# A minibinder for 7,8-dihydroneopterin aldolase

The binder covers a surface of 7,8-dihydroneopterin aldolase where strands carry phenylalanines flanked by charged side chains, beside a partly hydrophobic helix and a loop with adjacent prolines.

Target sequence: MIKVSLHGAEFFARHGYYPEEQILGNRFVVDIDAEFTPDDALHQDQLNNTINYEHLYLIAQQEMQVARQLLETVAQSIMDQLLAQFVYLEKLSVRVKKLNPPLGGVVAASSVTIIYQKPV

Starting binder: SEELQEKGVANLRETVAEFEEELEEIEGNPELAAELREIIEQMKEILSQDTEEILGKAREFPALFHAAKQVVQRARQ

The 77-residue binder meets this surface mainly with helices 1 and 3. All structures and binding outcomes here are computational estimates, and none has been measured. Each variant is made from, and compared with, the best design so far, called the parent.

## Variant 1

Problem: Do T15R and L55V make the binder less effective?

Solution: Yes, predicted binding is far poorer. In the parent, binder Thr15 in helix 1 hydrogen-bonds to target Arg27, and binder Leu55 in helix 3 rests on target Ile23 and Leu24. The variant cannot be placed reliably. Its new arginine may repel Arg27, and valine may be too short for the hydrophobic pair.

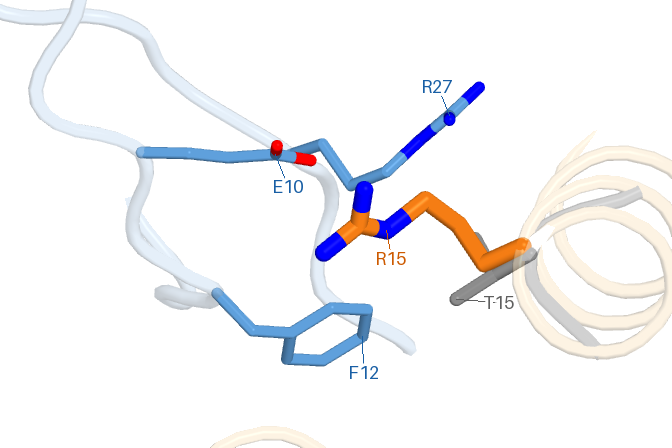
T15R overlaid on the parent's pose near target Glu10, Phe12 and Arg27, with the old side chain gray, the new one orange and target residues blue. These views use one predicted model apiece and draw its polar contacts as dashes; the discussion ignores those that don't recur across predictions.

## Variant 2

Problem: Would you expect F61Y and F65Q to destabilise the complex?

Solution: Yes, severe destabilisation is predicted, with no dependable bound arrangement. Both of these helix 3 phenylalanines touch target Phe12 in the parent, and binder Phe65 also covers target Glu10, Phe11 and Arg27. Losing that broad ring plausibly hurts, though the added hydroxyl at position 61 could too.

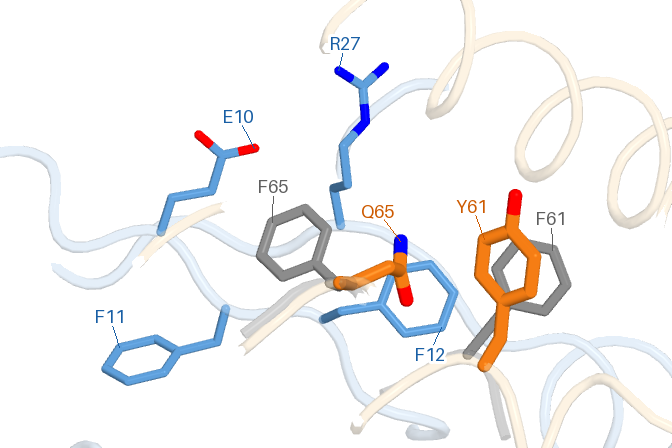
F65Q and F61Y overlaid on the parent's pose near target Glu10, Phe11, Phe12 and Arg27.

## Variant 3

Problem: Would a variant with Q5I and F65Y outcompete the parent for the target?

Solution: Yes, it is predicted to, and it becomes the parent. In helix 1, binder Gln5 only grazes the target, whereas Ile5 lies against target Glu20, presumably along its nonpolar stem. Binder Tyr65 still meets target Phe11 and Phe12 but leaves Glu10 and Arg27. Either swap could supply the gain.

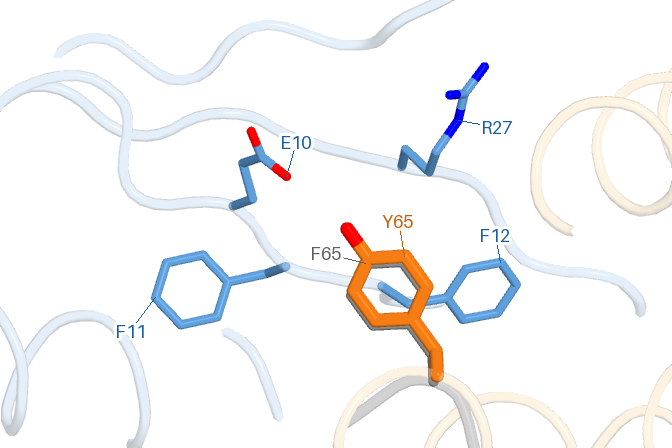
F65Y with target Glu10, Phe11, Phe12 and Arg27.

## Variant 4

Problem: Do I5A and R59I weaken binding?

Solution: Yes, weaker binding is predicted. Binder Ala5 hardly reaches target Glu20, and binder Tyr65 loses target Phe11. Replacing Arg59 in helix 3 removes a positive charge near target Arg14, but any relief seems outweighed by the lost packing.

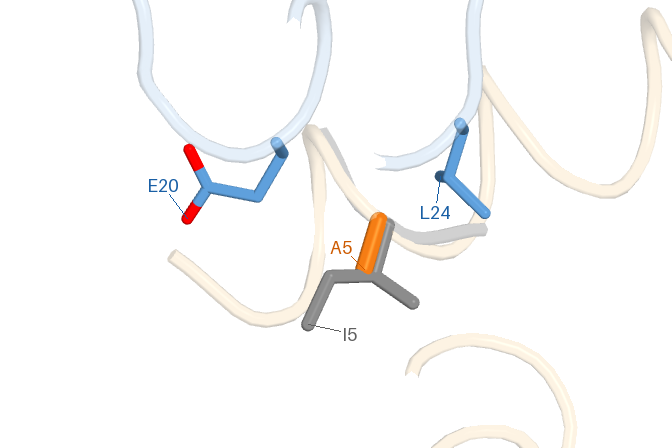
I5A with target Glu20 and Leu24.

## Variant 5

Problem: Are K7Q and P62I likely to destabilise the complex?

Solution: Yes, the computed loss is large. The parent sets Lys7 of helix 1 against target Asn100 and Pro102, and Pro62 of helix 3 against target Phe12. Branched isoleucine might fit poorly in proline's compact space, but the variant's placement is too uncertain to tell.

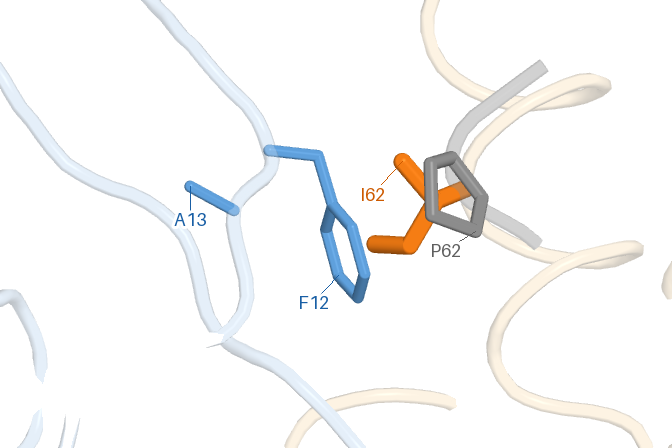
P62I overlaid on the parent's pose near target Phe12 and Ala13.

## Variant 6

Problem: Would L12I with L55M beat the parent to the target?

Solution: Yes, the prediction favors it, and both swaps carry forward. Ile12 in helix 1 keeps target Phe12 and adds Leu24. Binder Met55 spans target Ile23 and Leu24, where this parent's leucine meets only Leu24. Wider hydrophobic coverage apparently outweighs a lost hydrogen bond from binder Asn11 to the backbone of target Asn100.

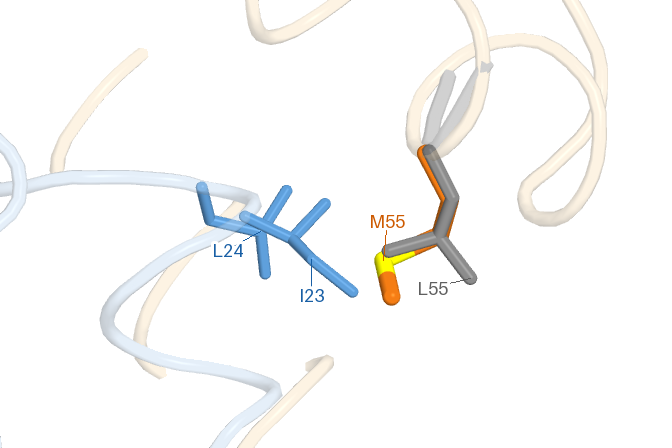
L55M with target Ile23 and Leu24.

## Variant 7

Problem: Do T15D and H66I render the binder less effective?

Solution: Yes, it is predicted to be far less effective. Binder Asp15 adds a salt bridge to target Arg27, which threonine merely touches here. However, replacing His66 in helix 3 removes a hydrogen bond to the backbone of target Phe12, and binder Asn11 loses its bond to target Asn26. A new charge pair does not guarantee a net gain.

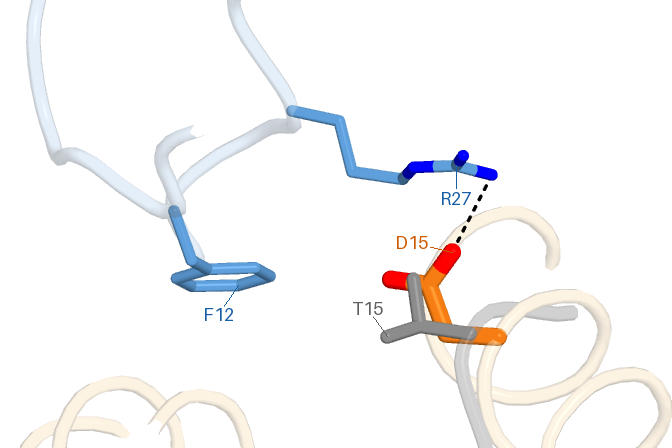
T15D with target Phe12 and Arg27.

## Variant 8

Problem: Should I12L and Y65F make the complex less stable?

Solution: Yes, lower stability is expected. Both swaps restore starting residues. Binder Phe65 regains target Glu10 and Arg27, but binder Leu12 loses target Leu24, and binder Asn11 switches hydrogen-bond partners. Isoleucine and tyrosine are favored as a pair, with their separate shares unknown.

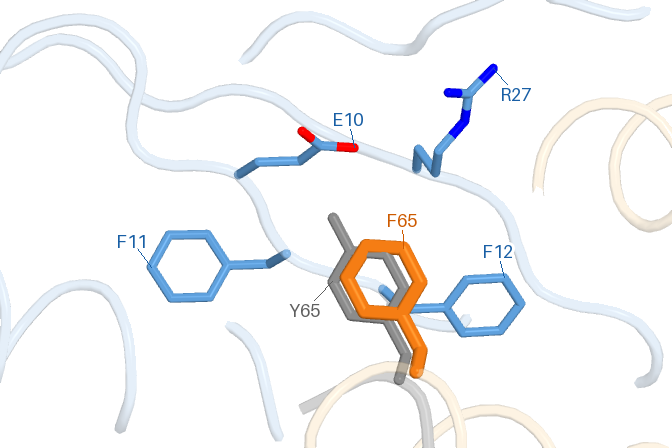
Y65F with target Glu10, Phe11, Phe12 and Arg27.

## Variant 9

Problem: Would R59E with Y65G outcompete the parent?

Solution: No, it is predicted to lose badly, and no trustworthy placement emerges. Binder Glu59 could in principle attract target Arg14. Glycine, however, removes the ring that meets target Phe11 and Phe12 and tends to loosen helices, which may overwhelm any benefit.

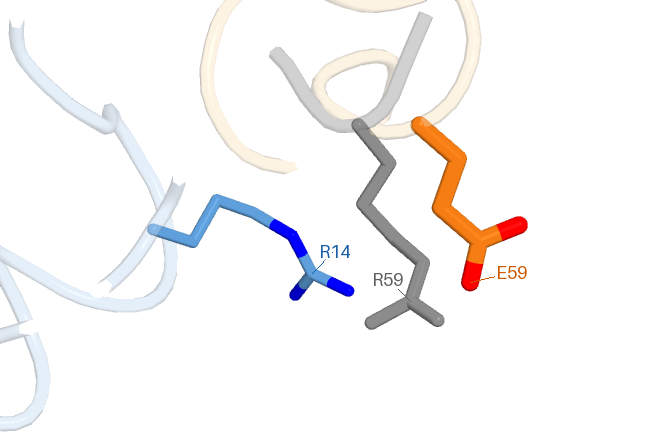
R59E overlaid on the parent's pose near target Arg14.

## Variant 10

Problem: Do L4N and Y65N impair binding?

Solution: Yes, modelled binding falls sharply. Leu4 in helix 1 nestles among target Tyr18, Glu20 and Pro102; asparagine hydrogen-bonds to Glu20 but gives up Tyr18. Binder Asn65 loses target Phe11, and binder Ile12 loses target Leu24. Even with new bonds from binder Lys7 to the target backbone, polar contacts seem a poor substitute for this packing.

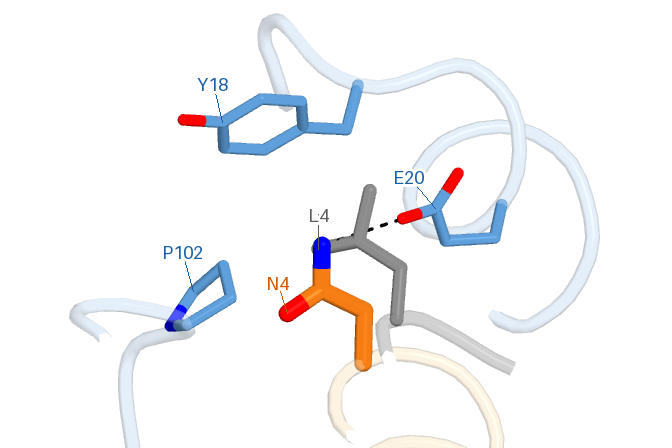
L4N with target Tyr18, Glu20 and Pro102.

## Variant 11

Problem: Would you expect T15R and K69N to destabilise the complex?

Solution: Yes, a large loss is predicted, and the binding geometry is unresolved. Asparagine cannot keep the salt bridge from Lys69 in helix 3 to target Glu10, and binder Arg15 again risks repelling target Arg27. Both variants with T15R fare badly, though neither tests it alone.

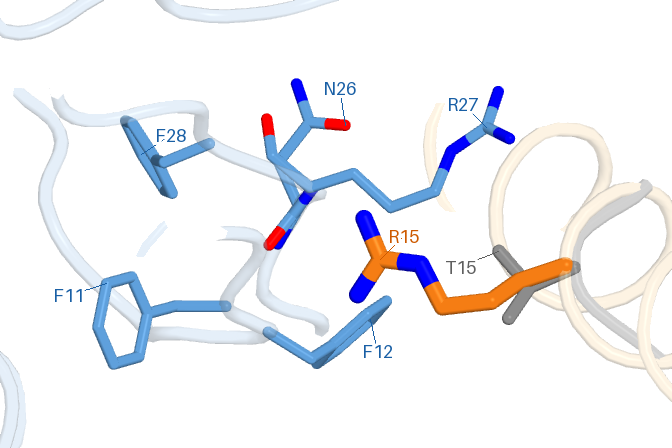
T15R overlaid on the parent's pose near target Phe12, Asn26 and Arg27.

## Variant 12

Problem: Would R59H with H66Q outcompete the parent?

Solution: Plausibly not; they are evenly matched in the prediction, so the parent stays. Binder His59 only brushes target Arg14, probably easing repulsion, while binder Gln66 lacks histidine's bond to the target backbone. New contacts from binder Asn11 and Tyr65 to target Asn100 and Arg27, respectively, may compensate. Losing the His66 bond is therefore unlikely to explain variant 7 by itself.

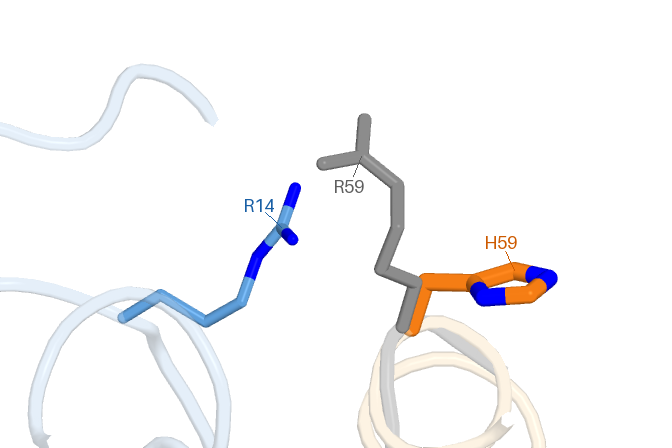
R59H with target Arg14.

## Variant 13

Problem: Do N11Q and Y65V make the binder less effective?

Solution: Yes, predicted binding is much worse, with no credible docked structure. Asn11 in helix 1 hydrogen-bonds to target Asn26 in the parent, and longer glutamine may spoil that geometry. Valine probably cannot cover target Phe11 and Phe12 as tyrosine does.

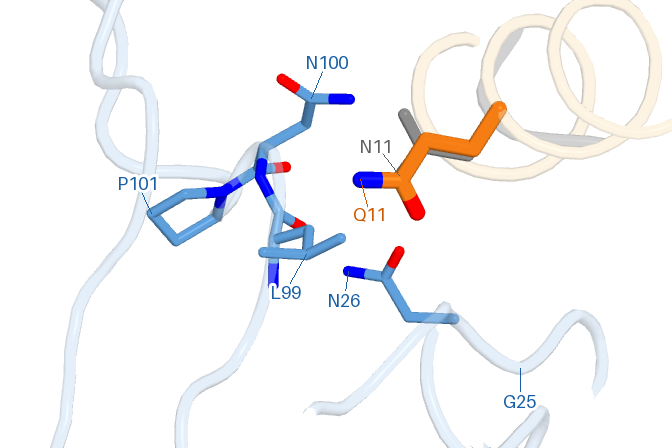
N11Q overlaid on the parent's pose near target Gly25, Asn26 and Asn100.

## Variant 14

Problem: Are K7H and F61M likely to destabilise the complex?

Solution: No, stabilisation is predicted, and this variant becomes the parent. Binder His7 keeps lysine's contacts with target Asn100 and Pro102 and adds a hydrogen bond to the Asn100 backbone; a compact polar ring can do both jobs. Binder Met61 retains target Phe12, so that contact needs no ring. Elsewhere, binder Glu14 and Tyr65 gain packing while Ile12 and Ala58 lose some, and neither swap can take sole credit.

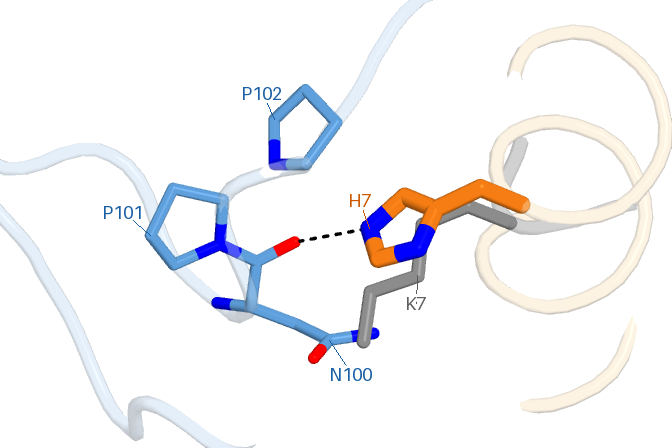
K7H with target Asn100, Pro101 and Pro102.

## Variant 15

Problem: Would I12N with K69R win against the parent?

Solution: No, it is expected to lose. Binder Ile12 now only skims the target, whereas Asn12 touches target Phe12 and hydrogen-bonds to the Leu24 backbone. Binder Arg69 keeps the salt bridge to target Glu10, but neither it nor binder Tyr65 packs there now. These mixed changes do not clearly explain the loss.

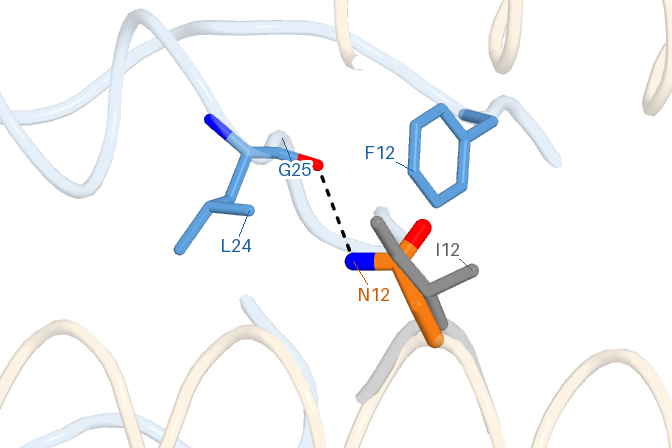
I12N with target Phe12, Leu24 and Gly25.

## Variant 16

Problem: Do H7Q and M55D weaken binding?

Solution: Yes, computed binding is weaker. Binder Gln7 keeps target Pro102 but loses Asn100, to which binder Asn11 also stops bonding. Binder Asp55 gives up target Leu24 and puts a charge against Ile23, probably a poor match. Contacts gained elsewhere apparently fail to compensate.

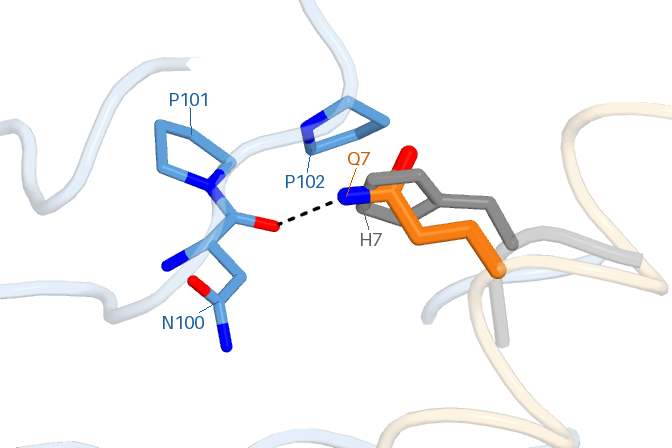
H7Q with target Asn100, Pro101 and Pro102.

## What the target wants

The best design is variant 14, which carries Q5I, K7H, L12I, L55M, F61M and F65Y and is predicted to bind far better than the start.

Final binder: SEELIEHGVANIRETVAEFEEELEEIEGNPELAAELREIIEQMKEILSQDTEEIMGKAREMPALYHAAKQVVQRARQ

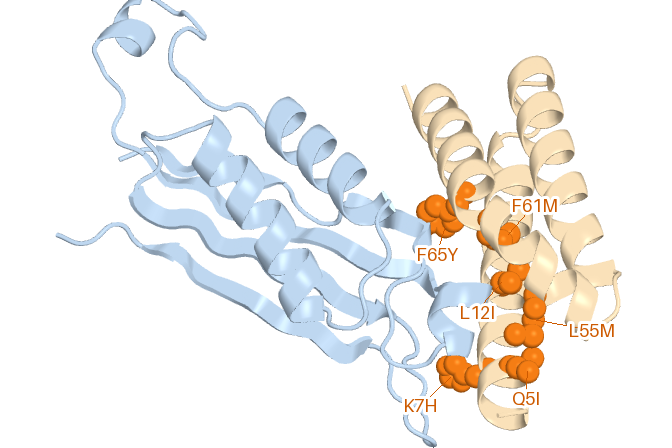
The final complex, with the target pale blue, the binder pale orange and side chains that differ from the start as orange spheres.

In binder helix 3, the predictions favor an aromatic residue at position 65 over target Phe11 and Phe12; the final tyrosine also hydrogen-bonds to target Glu10. Around it, binder Lys69 pairs with that glutamate, Met61 and Pro62 cover target Phe12, and binder Met55 spans target Ile23 and Leu24.

In helix 1, they favor hydrophobic side chains at positions 4, 5 and 12, with histidine at 7 and asparagine at 11 hydrogen-bonding to target Asn100. Binder Glu18 supplies a salt bridge to target Arg27.

Because the swaps come in pairs, each preference is an inference. Within that limit, the predictions argue against removing the ring at binder position 65, placing arginine at 15, or trading hydrophobic side chains at 4, 12 and 55 for short polar ones, even when new hydrogen bonds appear.